The target is an anti-sigma factor antagonist, with the sequence: MTFSLNVENESPSRTTLHLHGRLDAQTFNEFDLAMLDVLPGLPEGGTVVLDLSALAYISSAGLRSIAKIRRTMRARNGHTLLLNPQPQVRKVFDIVKAVPLNEVFANAQELDEYLDHMQRQITGDEPASHS

The starting binder is a nanobody, numbered sequentially along its chain: ELQLVESGGGLVQAGGSLTVSCAASGRGYSNYIMGWSRQAPGKERELVAGISRAGRTVYADTVKGRFTISRDNAKNTLYLQMNSLKPEDTAMYYCAAYNIRRGIYSVAYWGQGTQVTVSG

Folding the sequences together gives this model.
Amino acid sequence: MTFSLNVENESPSRTTLHLHGRLDAQTFNEFDLAMLDVLPGLPEGGTVVLDLSALAYISSAGLRSIAKIRRTMRARNGHTLLLNPQPQVRKVFDIVKAVPLNEVFANAQELDEYLDHMQRQITGDEPASHS
Amino acid sequence: ELQLVESGGGLVQAGGSLTVSCAASGRGYSNYIMGWSRQAPGKERELVAGISRAGRTVYADTVKGRFTISRDNAKNTLYLQMNSLKPEDTAMYYCAAYNIRRGIYSVAYWGQGTQVTVSG
């Protein structure tokens, strides 16, 4: 539901983006809009770092946003680093790496229902005992 | 420093078209990333279209192909052309100007909104 983004320019060639909340069908376009401003500010060969430590949820829309960033940076001989995903978000990345999603799910809605279930299962099975 | 005033909302039949506009007053309009957000009854506000300072655009999946955002920096005006309207597009539509403040990327200014109602 809520999404926020903190932009930290660590150097002329390195920008760290701190993602908070949910990157889903209702929020991905705000992230994409910010990227249209941030990525051109980096030089050829620069690095964008996505700090995912406060990102609680990601859907297929969010995965597409990250894929767009990776393609953009790759085209400019740059790098995209993904840091510190929470367990439920990491599980989504593991699933995407291991499963040919277009051969398993009929559409984006079916995929997102599965990803939502998996993320809820992980967060429900591991209560926030440290906060 | 910006004031944003939306106009052009109204009642339209499903399948119809409507353009909403946002007039900006104040300084530096061309330096803002701009967007249209909407809020339907009982729902959270969502960004439906955004446009960068250089004119590149993003769209929500639910409106892609039907809505077109544009800006006229000479007239300090932001537009949203809405085609093939559906009852689901019924919402209050808000103009937004984005800025970075202390590293936080957020809306610096909101308009008051203009109501779009799609019937049928």

Every structure and binding outcome here is a computational prediction, and none has been measured in an experiment.

What happens when the binder takes p.Val58Asp in CDR2? The result is a predicted loss against the starting design, which remains the incumbent, or best design so far. Val58 rests against Asn29, Asp32, Leu33 and Leu36 on a target helix. Aspartate gives up that packing and, although it forms a salt bridge with target Lys68, brings a negative charge close to target Asp32. Binder Ser52 and Asp61 also lose their contacts. Poorer packing and charge repulsion probably outweigh the new bridge.

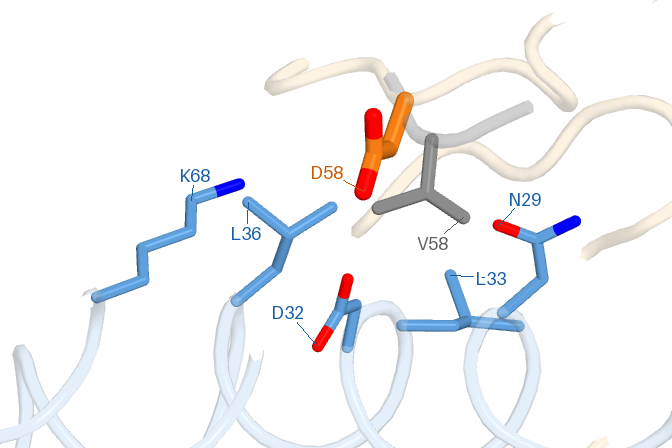
The p.Val58Asp change, with the old side chain in gray, the new one in orange, and target Asn29, Asp32, Leu33, Leu36 and Lys68 in blue. The close-ups each come from a single predicted structure, whose polar contacts are dashed; some don't hold up in repeat predictions, and the text doesn't count them.

How does p.Gly55Asp, in the same loop, fare? It brings a predicted gain and is carried forward. Neither glycine nor aspartate keeps a steady contact with the target here. A hydrogen bond appears elsewhere, between binder Tyr98 and target Glu30, but the contacts at position 55 do not explain the result.

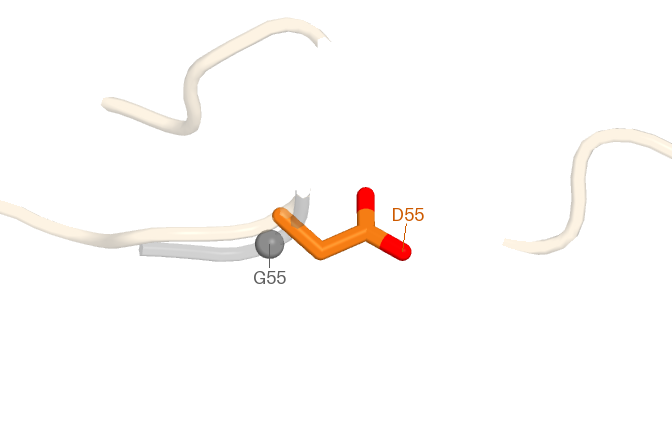
The p.Gly55Asp change, with no target residue near enough to be drawn.

What does p.Ile100Asn do in CDR3? This trial gives a predicted loss, so isoleucine stays. Ile100 packs against Val7 on a target strand, whereas asparagine only grazes target Asp37. Binder Tyr105 picks up contacts with both of those residues, but these apparently do not make up for removing the hydrophobic side chain.

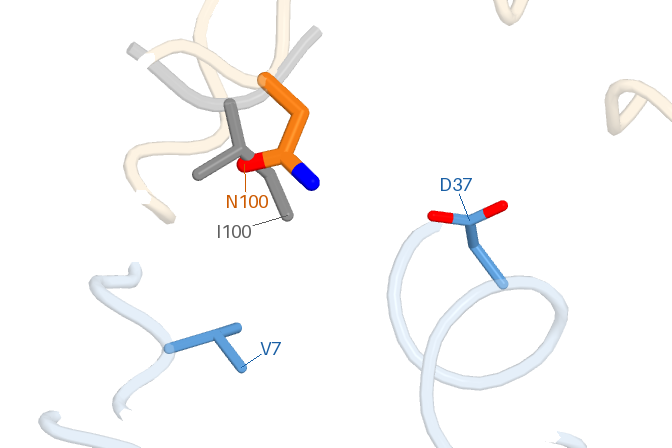
The p.Ile100Asn change beside target Val7 and Asp37.

Does p.Arg53Lys in CDR2 make a difference? Predicted binding is about the same, and the incumbent keeps arginine. Both side chains form a salt bridge with target Asp37, which suggests that the positive charge matters more than the group that carries it.

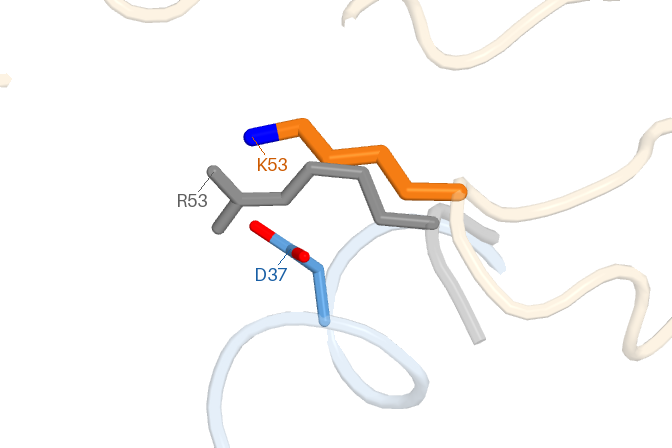
The p.Arg53Lys change with target Asp37.

What follows from p.Ser52Arg, one position earlier? A large predicted loss follows, and the change is dropped. Ser52 lies against target Leu36, while the arginine variant cannot be placed on the target with confidence. A long, charged side chain may not fit so close to the helix, though there is no reliable structure to confirm this.

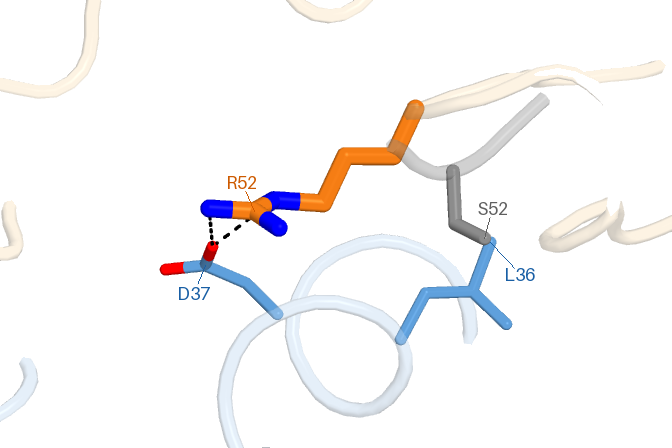
The p.Ser52Arg change with target Leu36 and Asp37.

How does the binder respond to p.Tyr98Thr in CDR3? It suffers a large predicted loss, and the incumbent stands. Tyr98 packs against target Glu30 and Leu33 and hydrogen-bonds to Glu30. Threonine makes no lasting contact, probably because it is too short to reach the helix. The backbone hydrogen bond from binder Leu47 to target Asn29 also goes, as does the packing of binder Val58 against target Asp32.

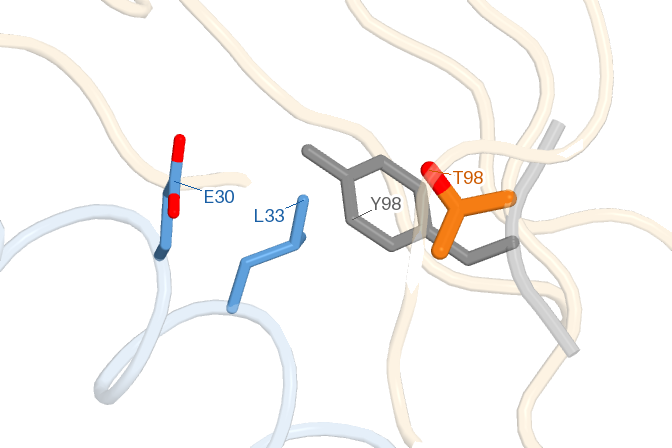
The p.Tyr98Thr change with target Glu30 and Leu33.

What comes of an aromatic ring in CDR3, through p.Ile100Phe? The outcome is a predicted loss, so Ile100 is retained. Both residues pack against target Val7, and the contacts alone do not account for the difference. Branched, aliphatic isoleucine may simply fit this spot better than either a flat ring or a polar amide.

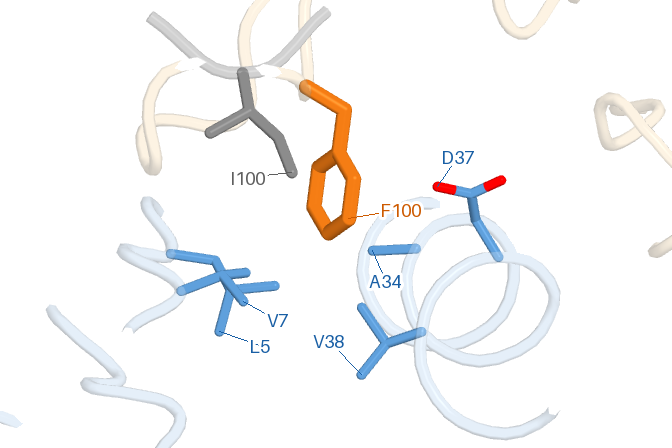
The p.Ile100Phe change among target Leu5, Val7, Ala34, Asp37 and Val38.

Where does p.Tyr98Arg leave the design? It yields a large predicted gain and becomes part of the incumbent. Arginine preserves the packing against target Glu30 and Leu33 and replaces the hydrogen bond to Glu30 with a salt bridge. Binder Tyr105 now packs against and hydrogen-bonds to that glutamate too, although binder Leu47 loses its backbone bond to target Asn29. Taken with the threonine trial, this suggests that position 98 needs reach and benefits further from a complementary charge.

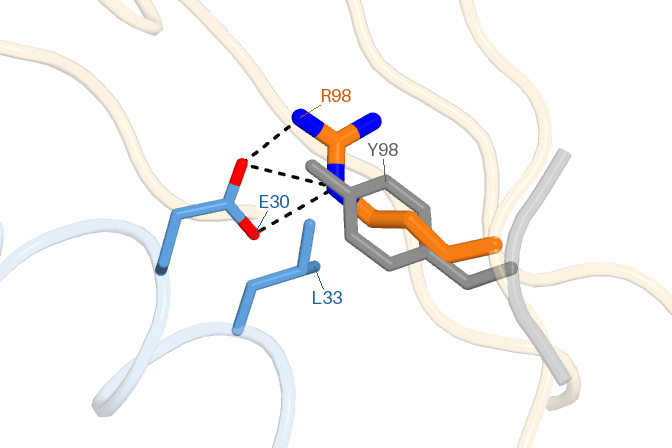
The p.Tyr98Arg change with target Glu30 and Leu33.

What is the effect of p.Gly50Thr in CDR2? The predicted loss is large, and glycine stays. Gly50 only brushes target Leu33, yet with threonine no dependable binding arrangement emerges. Glycine may be valuable for the room it leaves, which a branched side chain would fill.

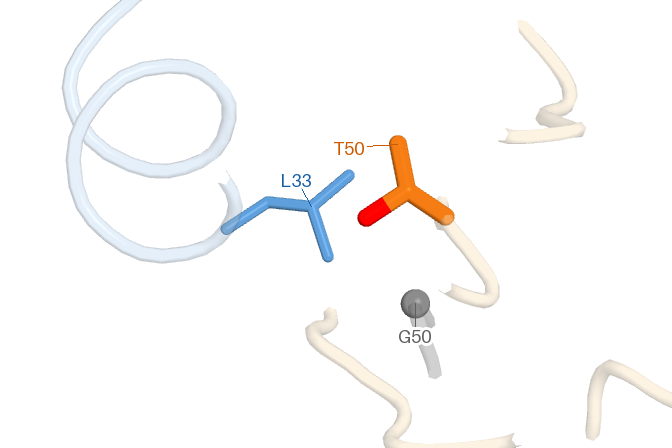
The p.Gly50Thr change beside target Leu33.

And what of p.Gly50Pro at the same position? It too produces a large predicted loss and is set aside. The light contact of Gly50 with target Leu33 gives way to a complex too uncertain to interpret. Proline adds bulk, restricts the backbone and removes an amide hydrogen, any of which could disturb this part of the binder.

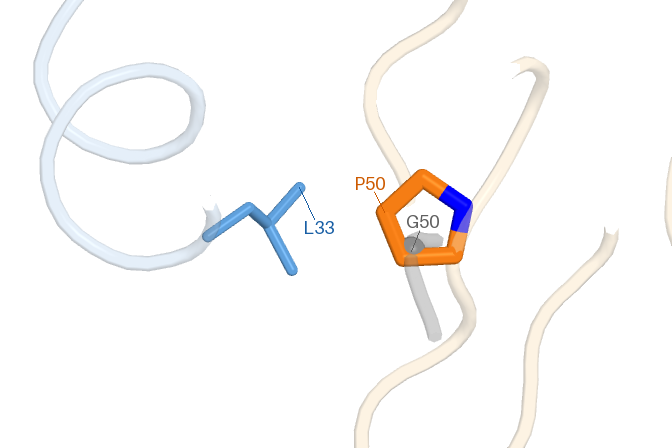
The p.Gly50Pro change beside target Leu33.

How does p.Tyr105Arg in CDR3 compare with the incumbent? It shows a large predicted loss and is not kept. Tyr105 spans the target's strand and helix, making a backbone-to-backbone hydrogen bond with Leu5, packing against Leu5, Glu30 and Ala34, and hydrogen-bonding to Glu30. With arginine the binder shifts, and the new side chain lies against target Asn6 and His20, hydrogen-bonding to the latter. Binder Ser106 takes over the backbone bond to target Leu5, while binder Val58, Asp61 and Arg98 each give up an interaction. The aromatic ring probably helps to hold the original arrangement.

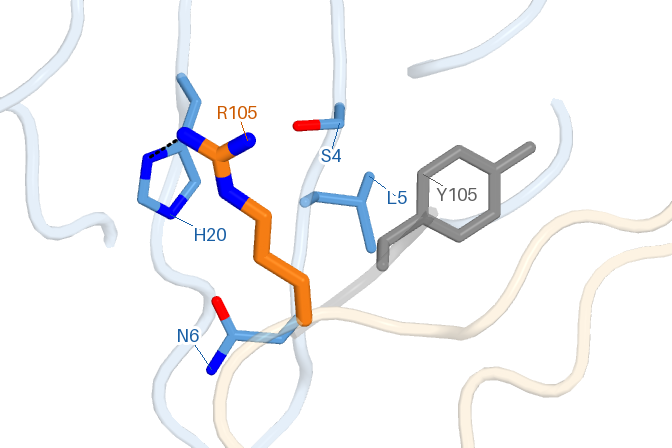
The p.Tyr105Arg change, with the old binder laid onto the new pose, near target Ser4, Leu5, Asn6 and His20.

What does adding a methyl group through p.Gly50Ala do? It causes a large predicted loss, leaving the incumbent in place. Where glycine sits just within reach of target Leu33, alanine leaves the binder without a well-defined placement. Since threonine, proline and alanine all behave alike, the likely requirement is either no side chain at all or a backbone shape that glycine adopts most easily.

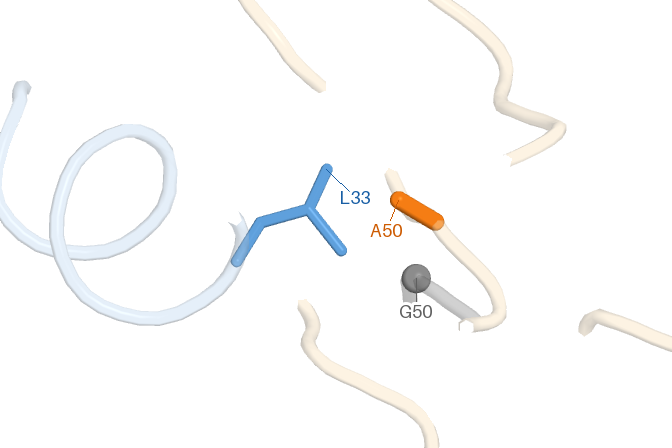
The p.Gly50Ala change beside target Leu33.

How does p.Arg102His in CDR3 turn out? There is no clear predicted gain or loss, so arginine remains. Arg102 makes only glancing contact with target Asn6, and histidine has no persistent partner on the target. This side chain seems to contribute little to the interface.

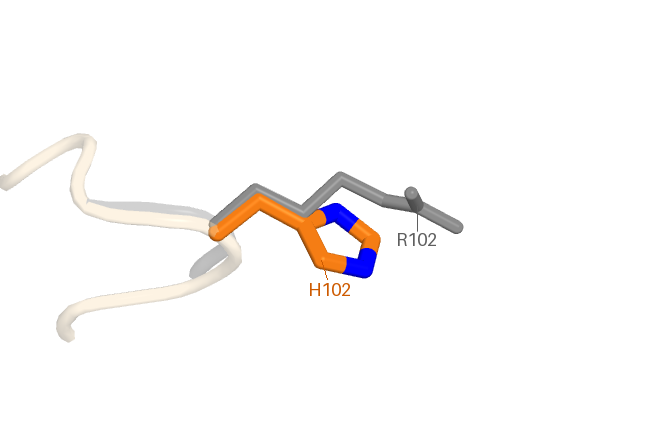
The p.Arg102His change, with no target residue close enough to show.

What happens with p.Met34Leu in CDR1? The prediction is essentially level, and the incumbent keeps methionine. Each side chain just skims target Leu33, so exchanging these similarly sized hydrophobic residues probably leaves the binding surface much as it is.

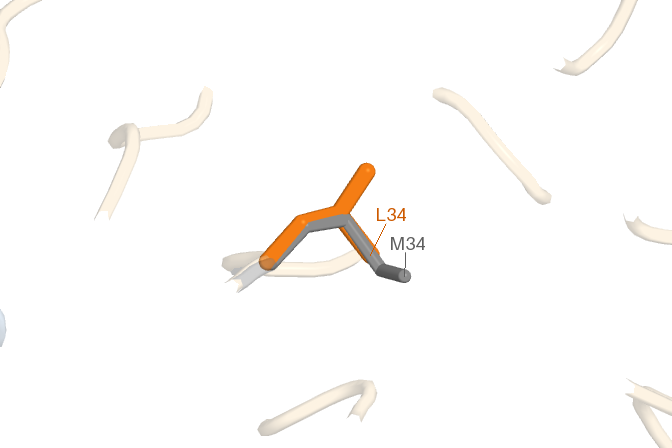
The p.Met34Leu change, with no target residue within drawing distance.

What does removing a hydroxyl through p.Tyr105Phe do? Predicted binding holds about steady, and tyrosine stays. Phenylalanine keeps the backbone bond to target Leu5 and the packing against Leu5 and Ala34, but trades the contacts with target Glu30 for packing against Leu33. Binder Arg98 stops packing against Glu30, while binder Leu47 regains its backbone bond to target Asn29. Set beside the arginine variant, this points to the ring as the important feature and the hydroxyl as dispensable.

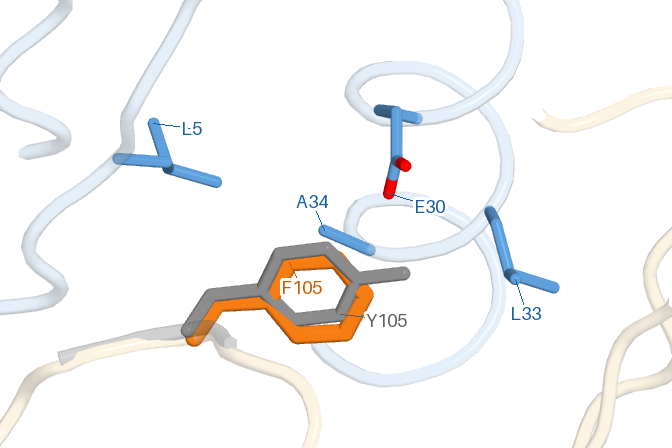
The p.Tyr105Phe change among target Leu5, Glu30, Leu33 and Ala34.

How does the design fare with p.Arg53Tyr in CDR2? A predicted loss results, so Arg53 is kept. In the incumbent it makes both a salt bridge and a backbone hydrogen bond to target Asp37, which tyrosine scarcely contacts. Binder Arg98 also loses its packing against target Glu30. Because lysine is tolerated at position 53, the missing positive charge is the likeliest cause.

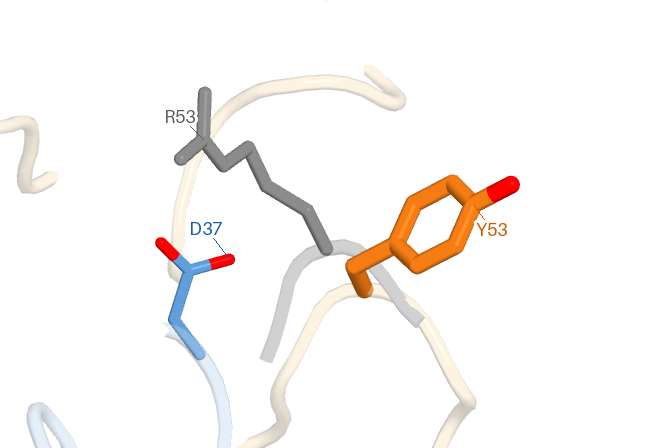
The p.Arg53Tyr change with target Asp37.

What does p.Val58Leu in CDR2 bring? It brings a predicted gain and joins the incumbent. Valine at this stage contacts target Asp32, Leu33 and Leu36, whereas leucine covers Asn29, Asp32 and Leu33. Binder Leu47 moves its packing from target Glu30 to Leu33, and binder Arg53 adds packing against target Asp37. The contact of binder Ser52 with target Leu36 is lost, along with the salt bridge from binder Asp61 to target Arg64. The larger nonpolar side chain may seat the binder better on the helix, without the repulsion that aspartate introduces.

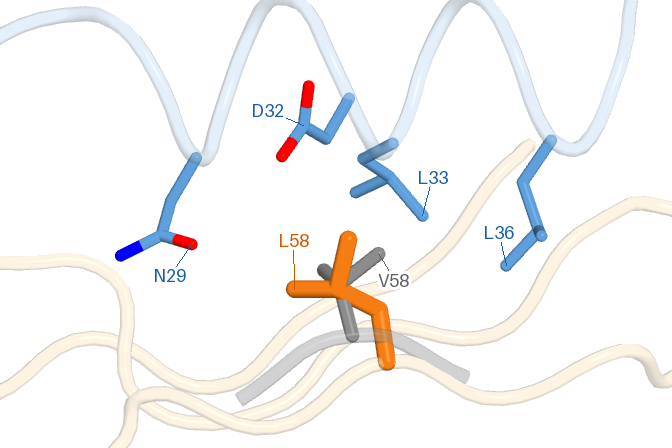
The p.Val58Leu change among target Asn29, Asp32, Leu33 and Leu36.

The best design of the series carries p.Gly55Asp/p.Val58Leu/p.Tyr98Arg. It shows a large predicted gain over the start, and its interface is modelled with confidence. Its sequence is: ELQLVESGGGLVQAGGSLTVSCAASGRGYSNYIMGWSRQAPGKERELVAGISRADRTLYADTVKGRFTISRDNAKNTLYLQMNSLKPEDTAMYYCAARNIRRGIYSVAYWGQGTQVTVSG

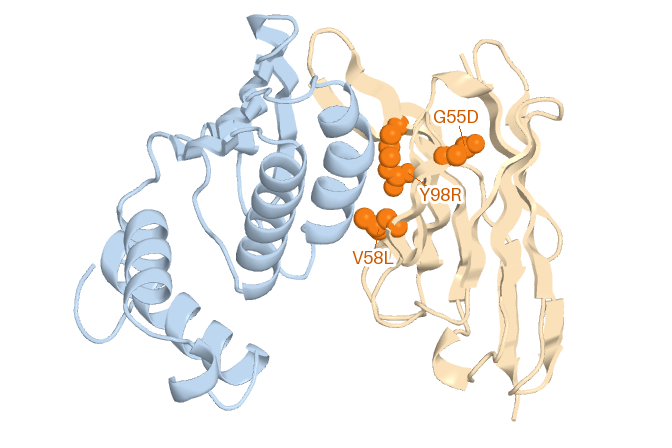
The whole final complex, with the target in pale blue, the binder in pale orange and the side chains that differ from the start as orange spheres.

What, then, does this target want from a binder? The predictions favor one that covers the target helix from Asn29 to Pro40 and pairs with the target strand at Leu5 and Val7. Long, positive side chains suit the acidic residues Glu30 and Asp37 on that helix, which are met by binder Arg98 and by arginine or lysine at binder position 53, respectively. Nonpolar side chains suit the surface around target Leu33, where binder Ile33, Leu47 and Leu58 gather. Along the strand, binder Gly103 and Tyr105 supply backbone hydrogen bonds, with isoleucine preferred at position 100 and either tyrosine or phenylalanine at 105. Aspartate at binder position 55 is also favored, for reasons the contacts leave open.

The predictions argue against replacing binder Gly50, even with alanine, and against arginine at 52 or 105. They also disfavor an acidic residue at 58 beside target Asp32, a short side chain at 98, asparagine or phenylalanine at 100, and giving up the positive charge at 53.